Interviewer: The chemical problem at this site is its mixture. Greasy leucine, phenylalanine and cysteine side chains sit among many arginines, with a few acids nearby, so a binder has to bury nonpolar surface without stranding charge. The target is a TraR/DksA family transcriptional regulator from Thiocapsa, and the binder is a 69-residue minibinder. Every structure and every outcome we discuss is a computer estimate; nothing here has been measured in a laboratory.
Target sequence: MTSDPRTYGERLQSELDALIIDIAESNDAGGTVELDQTRVGRLSRMDAMQQQAMAKNTHERYGIRRRQIEAALARIEAGTFGLCCLCREPLDSERLDSDPAVVFCADCAEAREQERGQR
Starting binder sequence: PLSIREVFAAPALNAWLLETDDPEFQRQIRRILSDPELFRRFARAFDSSDRRALANEDRFMAFVERVLQ

Predicted complex (target, then binder):
């Protein structure tokens, strides 16, 4: 179920296809918006700024995810899929089953989290 | 097509680009990702590095700075 790179590749390609549609729709939805300064500039100013920030964040997250998926597909083609991109040790099948685009093994991911968590 | 070095180097750069709050570090990573010569230089240096030590953000930043010089 989990050790065939082709199965992971099919999951990744399916997610990529759906994501490309989402990206295209977010670009169309992010077209020109006419804002009445009076309507936006009072009680709704914070809501408008939050909506714009959320839309931008969503678009950036789509682009980030797309790059992650494309990189994972490239690893399948290169024959390096399933290897940690820091230490090059094999990734656990549990991690790959959870997200085939995963980049780091548990040890490397834990090390990075501990450095960030010590703030 | 990406070389083996590049296949490992790009995900490491992208991970830090997504996770760091340091705007100068973000600019350095984007510079490497957008310049084919810098990216190849980074990929070669990364391939020969002690990559487990580069899980630390400060060490990765210092490594990136060395590549850019």
């Amino acid at each position: 179920m989990t050790s065939d790179p082709r199965t992971y590749g099919e999951r990744l390609q399916s997610e990529l296809d759906a994501l490309i549609i989402d990206i295209a729709e977010s670009n169309d939805a992010g077209g020109t918006v006419e804002l009445d300064q009076t309507r936006v500039g009072r009680l709704s100013r914070m809501d408008a700024m939050q909506q714009q920030a959320m839309a931008k964040n969503t678009h950036e997250r789509y682009g980030i995810r797309r790059r992650q998926i494309e990189a994972a597909l490239a690893r399948i083609e290169a024959g390096t899929f399933g290897l940690c991109c820091l230490c090059r040790e094999p990734l656990d099948s549990e991690r790959l089953d959870s997200d085939p685009a995963v980049v780091f093994c548990a040890d490397c991911a834990e090390a990075r989290e501990q450095e960030r968590g010590q703030r | 097509p990406l070389s083996i070095r590049e296949v490992f180097a790009a995900p490491a750069l992208n991970a830090w680009l997504l996770e760091t709050d340091d705007p100068e570090f973000q600019r350095q990573i984007r510079r490497i990702l957008s310049d084919p010569e810098l990216f190849r230089r980074f990929a070669r240096a990364f391939d020969s590095s002690d990559r487990r030590a580069l899980a630390n953000e400060d060490r990765f930043m210092a490594f990136v700075e060395r590549v850019l010089q």
How does the starting binder sit on the target?

Designer: In the model, binder helix 1 lies along the site, with F8, P11, A15 and W16 against it. Binder F46 meets the target's L86, and binder D47 forms a salt bridge with the target's R88. Binder R51 also contacts L86, though it sits close to R88, which carries the same charge.

Interviewer: Take the first design: W to M at position 16 in helix 1, together with N to K at position 56 in a loop. What do the old residues do?

Designer: Binder W16 rests on the target's R112, and binder N56 hydrogen-bonds to the target's E115. With both substitutions the design ranks far higher, so both carry forward into the baseline. The pose shifts: M16 now touches L86 as well as R112, while K56 makes only slight contact with A111 and E115. Elsewhere, binder R52 gains a salt bridge with the target's D107, and E19 trades its salt bridge with R112 for contact with F104. Methionine's flexible, nonpolar chain probably suits L86, but the two substitutions aren't separated.

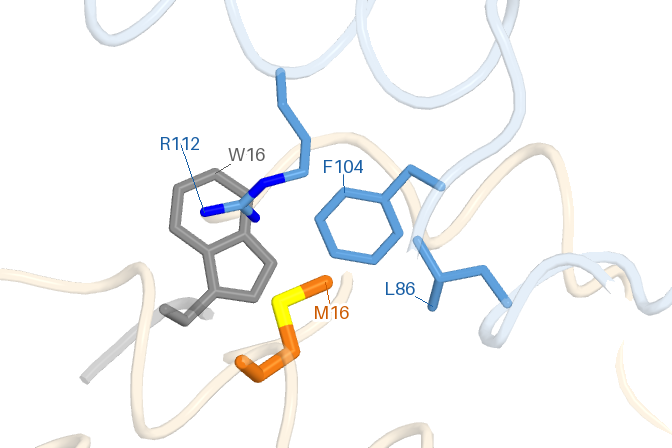
W to M at position 16, with the old side chain in gray, the new one in orange and target residues L86, F104 and R112 in blue. In every panel, a dashed line is a polar contact in that particular model; the description keeps to bonds found in a majority of the models.

Interviewer: Next, L to I at position 18 in helix 1 and R to P at position 51 in helix 4.

Designer: In the baseline, binder L18 lies against the target's R67 and Q68, and binder R51 covers L86 and R88. The modelled interface deteriorates badly, and neither substitution is kept. The prediction settles on no reliable placement, so there are no new contacts to interpret. Proline can't donate a backbone hydrogen bond within a helix, which may matter at position 51, but this pair can't assign the blame.

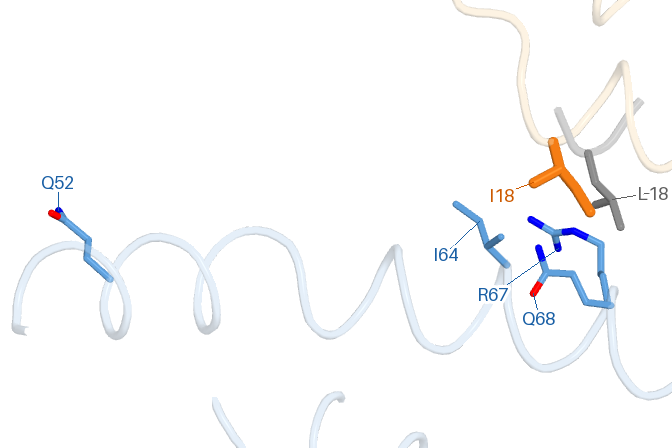
L to I at position 18, with target residues Q52, I64, R67 and Q68.

Interviewer: Then R to P at position 51 by itself, removing the same arginine from L86 and R88?

Designer: Predicted affinity is far lower, and the baseline stands. Again the binder has no trustworthy modelled position. This design does isolate the substitution: proline at 51 is enough to cause a large loss. The likely reason is that it gives up arginine's long side chain and disturbs the helix.

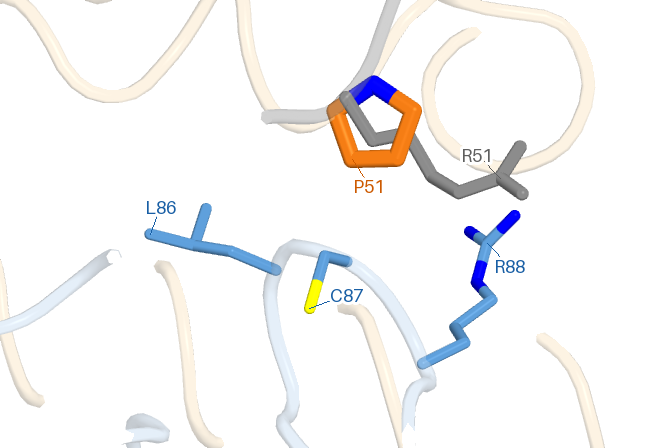
R to P at position 51, with target residues L86, C87 and R88.

Interviewer: The same R to P at position 51 can be paired with T to S at position 20, a loop residue that only grazes the target's R116. How does that design fare?

Designer: It ranks far lower than the baseline, which is unchanged. Here a pose can be read: P51 touches C87 but no longer L86 or R88, and S20 has no lasting contact. Binder M16 gains F104, yet R52 loses its salt bridge with D107. The proline alone already does heavy damage, so it probably dominates here too.

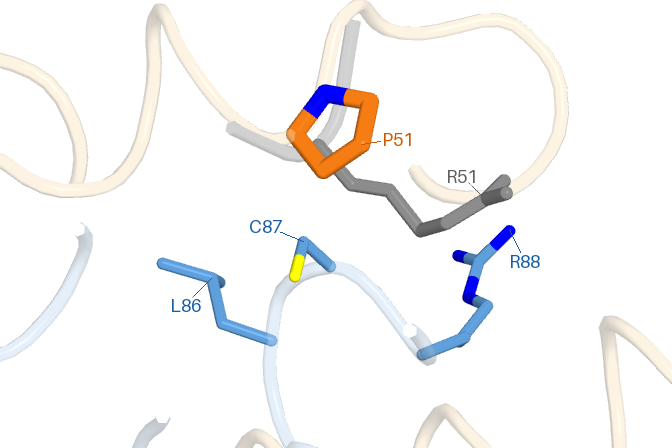
R to P at position 51, in the design that also changes position 20, with target residues L86, C87 and R88.

Interviewer: What about P to E at position 11 in helix 1? The proline touches the target's R75 and C85.

Designer: The modelled interface deteriorates, though less drastically, and P11 stays. E11 forms a salt bridge with R75 but loses C85. Around it, binder E19 regains its salt bridge with R112, while M16 loses L86 and A15 loses V103. The added charge pairing apparently doesn't repay the lost nonpolar contact.

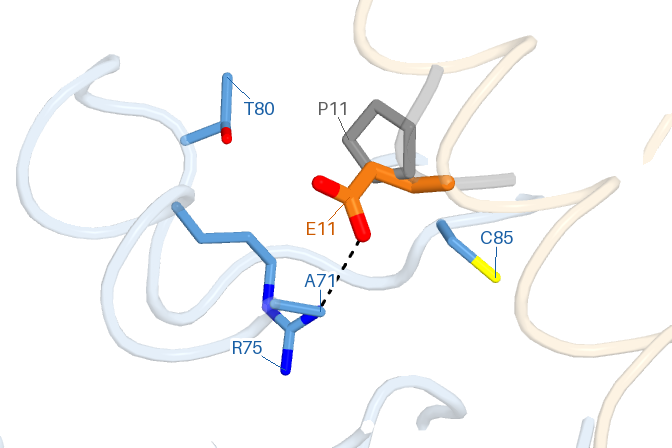
P to E at position 11, with target residues A71, R75, T80 and C85.

Interviewer: Now R to W at position 30 in helix 2, with A to Q at position 55 in helix 4.

Designer: Binder R30 has no steady target contact, whereas the small A55 sits against the target's C108. Predicted affinity is far lower with the pair, so neither is adopted. No dependable pose emerges, and the contacts can't explain the loss. Glutamine may be too bulky and polar beside C108, but the tryptophan could equally be responsible.

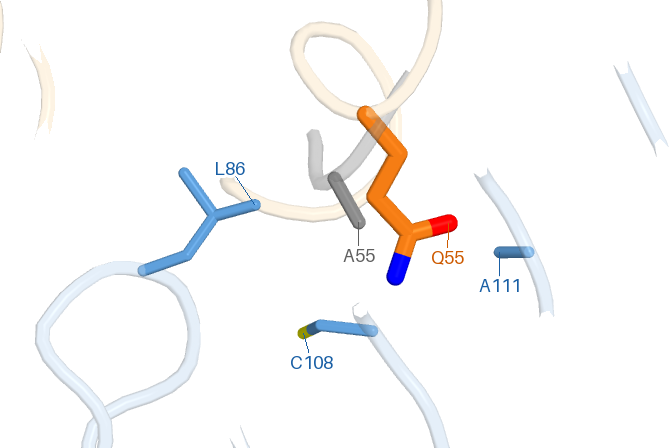
A to Q at position 55, with target residues L86, C108 and A111.

Interviewer: And T to E at position 20 with K to L at position 56, both in loops?

Designer: Both old residues touch the target only lightly, T20 at R116 and K56 at A111 and E115. Even so, the design ranks far lower, and the baseline keeps T20 and K56. The model offers no reliable placement. Leucine does remove a positive charge near the acidic E115, which may hurt, but the contribution of E20 remains unknown.

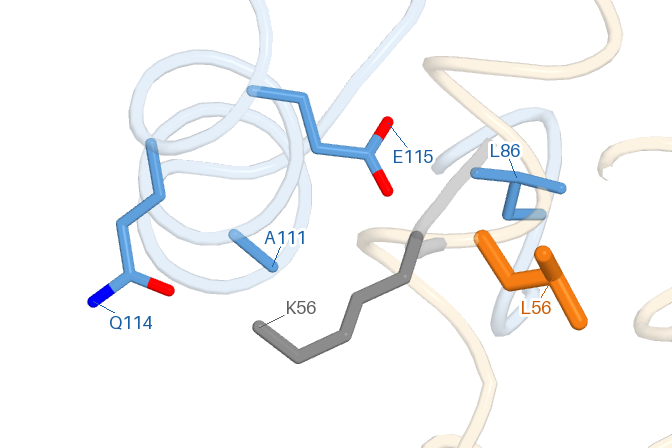
K to L at position 56, laid onto the earlier design's pose, with target residues L86, A111, Q114 and E115.

Interviewer: The next design combines R to H at position 30 with F to R at position 46 in helix 3.

Designer: Position 30 has no steady contact to lose, but binder F46 lies against the target's L86. The modelled interface becomes far worse, and both substitutions are dropped. There is no confident arrangement to examine. Putting a charge where an aromatic ring meets a leucine is a plausible cause, although H30 came along with it.

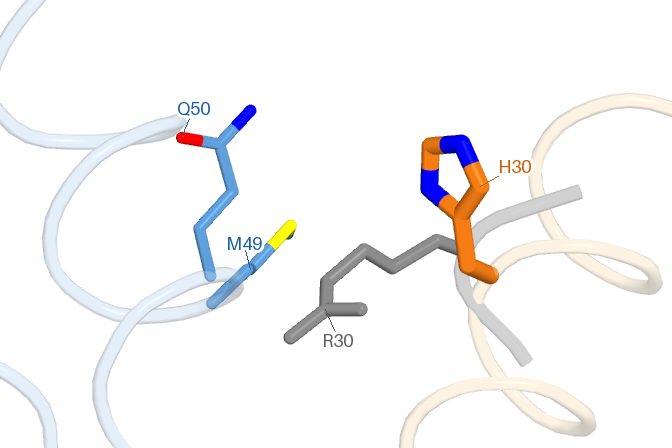
R to H at position 30, laid onto the earlier design's pose, with target residues M49 and Q50.

Interviewer: Suppose L to I at position 18 is made alone, where the leucine touches R67 and Q68?

Designer: The design ranks level with the baseline, so L18 is retained for now. I18 touches the same two target residues. The two side chains are equally nonpolar and similar in size, which probably explains why the prediction hardly distinguishes them.

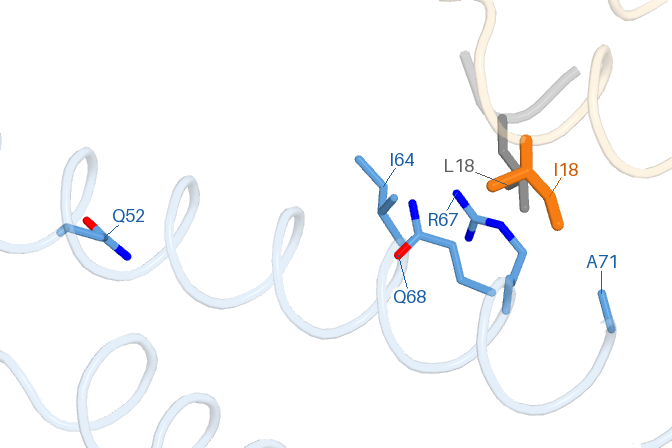
L to I at position 18 as a single substitution, with target residues Q52, I64, R67, Q68 and A71.

Interviewer: Consider F to M at position 8 in helix 1 and R to A at position 52 in helix 4.

Designer: Binder F8 contacts the target's T80, L83 and R88. Binder R52 touches C87 and holds the salt bridge with D107. Predicted affinity is far lower once both change, and neither is kept. M8 retains T80 and R88 but loses L83, while A52 has no steady contact at all. Losing the charge pair with D107 is a likely contributor, though the design doesn't isolate it.

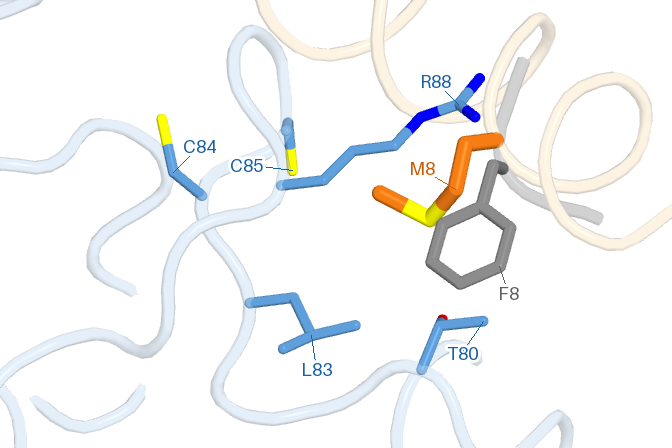
F to M at position 8, with target residues T80, L83, C84, C85 and R88.

Interviewer: L to I at position 18 can also be joined by D to S at position 58 in helix 5. What is D58 doing?

Designer: Its backbone hydrogen-bonds to the target's E115, but its acidic side chain sits close to that glutamate. The pair ranks higher, and both I18 and S58 enter the baseline. I18 keeps R67 and Q68, while S58 keeps the backbone hydrogen bond and adds another to E115. Since I18 alone makes no real difference, the gain probably comes from replacing a repelling charge with a neutral polar group.

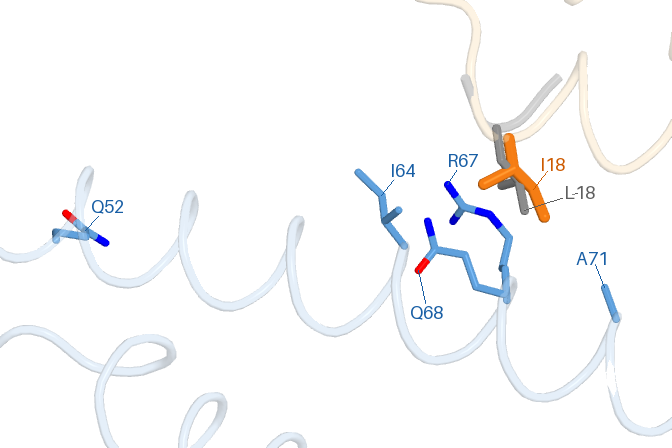
L to I at position 18, in the design that also changes position 58, with target residues Q52, I64, R67, Q68 and A71.

Interviewer: Next is F to A at position 46, which takes the aromatic ring away from L86.

Designer: The modelled interface deteriorates sharply, and F46 remains. A46 makes no steady target contact. As a single substitution, this points directly at the ring: alanine is probably too small to cover L86.

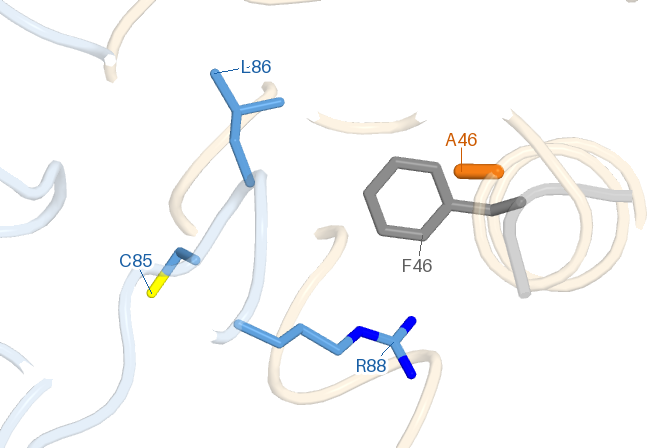
F to A at position 46, with target residues C85, L86 and R88.

Interviewer: P to Y at position 11 goes with F to D at position 60 in helix 5. What is at stake?

Designer: Binder P11 touches R75 and C85, and binder F60 touches L86. This design ranks far lower and leaves the baseline as it was. Y11 actually gains T80, including a hydrogen bond, and D60 forms a salt bridge with R112. But the pose shifts, M16 loses both L86 and R112, and E19 loses F104. The new polar contacts apparently don't compensate for the lost nonpolar ones, and the two substitutions can't be told apart.

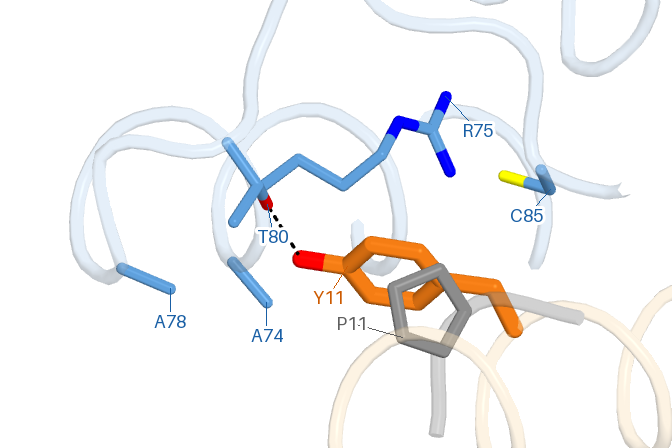
P to Y at position 11, with target residues A74, R75, A78, T80 and C85.

Interviewer: How about F to K at position 8, where the phenylalanine touches T80, L83 and R88?

Designer: Predicted affinity is higher, and K8 joins the baseline. The contacts don't readily account for it. K8's backbone hydrogen-bonds to R88, but the side chain contacts of F8 are gone. Binder A15 gains C85, while A55 loses a backbone hydrogen bond to R112. Perhaps a ring isn't essential at this position; beyond that, the reason is unclear.

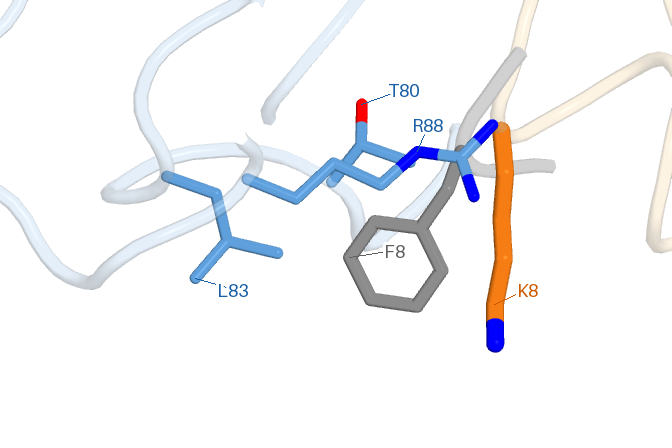
F to K at position 8, with target residues T80, L83 and R88.

Interviewer: Then N to Y at position 14 in helix 1, with R to T at position 51?

Designer: N14 has no steady target contact, and R51 still covers L86 and R88. With both changed, the design falls far below the baseline, which keeps N14 and R51. Y14 finds no steady contact either. T51 hydrogen-bonds to the backbone of L86 but no longer covers L86 or R88, and A15 loses C85. Threonine's shorter side chain is a likely weakness, although Y14 may contribute.

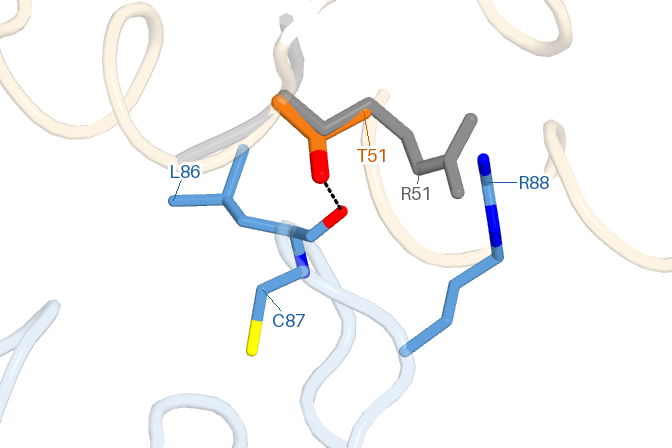
R to T at position 51, with target residues L86, C87 and R88.

Interviewer: P to W at position 11 puts a large aromatic group near R75 and C85. What happens?

Designer: The modelled interface is far worse, and the proline stays. No reliable pose comes back, so the contacts can't say why. Tryptophan's bulk is the simplest suspect, and here no second substitution clouds the result.

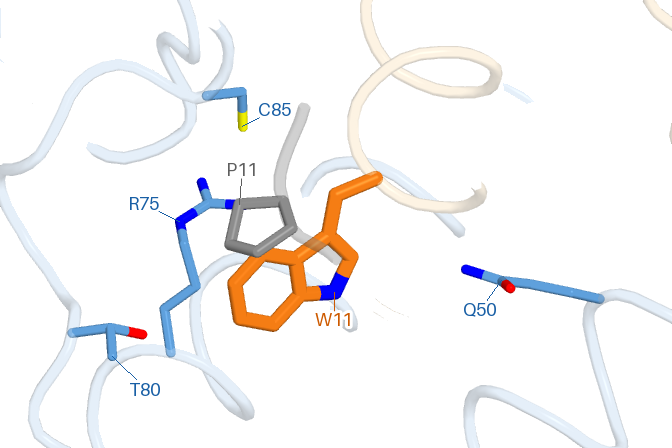
P to W at position 11, with target residues Q50, R75, T80 and C85.

Interviewer: And a smaller choice, P to S at position 11, alongside F to H at position 60?

Designer: P11 still touches R75 and C85, and F60 still touches L86. The pair ranks far lower, so neither is adopted. Once more the model gives no dependable placement. Both substitutions make nonpolar positions more polar, which may be the problem, but their effects can't be divided.

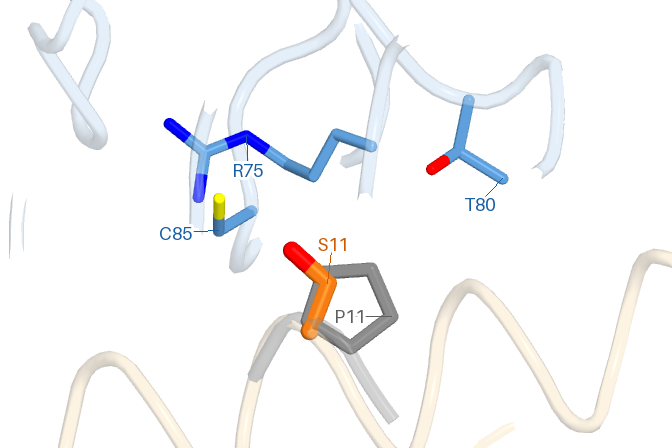
P to S at position 11, laid onto the earlier design's pose, with target residues R75, T80 and C85.

Interviewer: F to Q at position 63 in helix 5 concerns a residue with no steady target contact. Does the prediction notice it?

Designer: It does: predicted affinity is lower, and F63 is kept. Q63 makes no target contact either. Elsewhere, binder K8 gains R88 and K56 gains E115, but D47 loses its salt bridge with R88. The effect is probably indirect, and the contacts alone don't settle how a polar side chain here causes it.

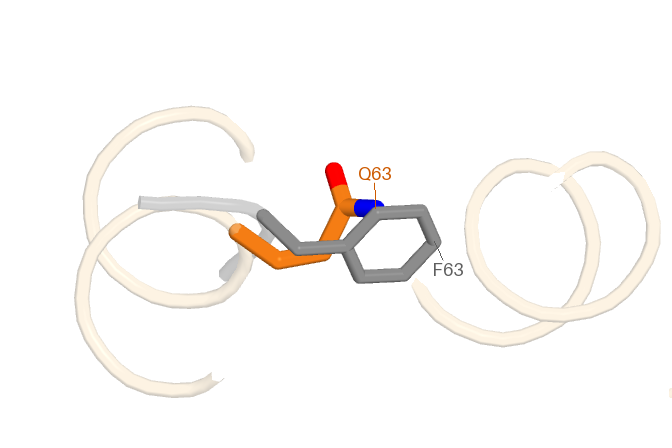
F to Q at position 63, where no target residue is close enough to be drawn.

Interviewer: Which design stands as the overall best?

Designer: The one with K8, M16, I18, K56 and S58, predicted to be far better than the starting binder.
Best binder sequence: PLSIREVKAAPALNAMLIETDDPEFQRQIRRILSDPELFRRFARAFDSSDRRALAKESRFMAFVERVLQ

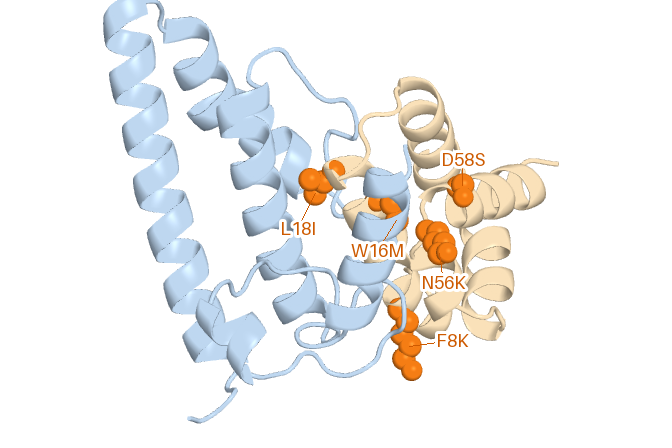
The whole final complex, with the target in pale blue, the binder in pale orange and the side chains that differ from the start as orange spheres.

Interviewer: So what does this target want from a binder?

Designer: Above all, the predictions favor covering L86 with nonpolar surface. F46 is the clearest case, since alanine alone costs a great deal. M16 and F60 touch L86 too, but their substitutions were only tested in pairs. At position 51 they favor a long arginine despite the nearby R88: proline is harmful by itself, and threonine fares badly in a pair.

Position 11 favors proline. Glutamate and tryptophan each lose alone, and tyrosine and serine lose in pairs. Position 18 needs a nonpolar side chain, with leucine and isoleucine about equal. Position 8 accepts lysine over phenylalanine, for reasons that stay unclear.

Charge matters where it finds a partner. R52 pairs with D107, D47 with R88 and E57 with R112, though only R52 was changed, and never alone. Near E115, serine at 58 looks better than an acid. What to avoid is trading nonpolar contact for a new salt bridge, as glutamate at 11 shows, or assuming that a residue without target contact, such as F63, is free to change.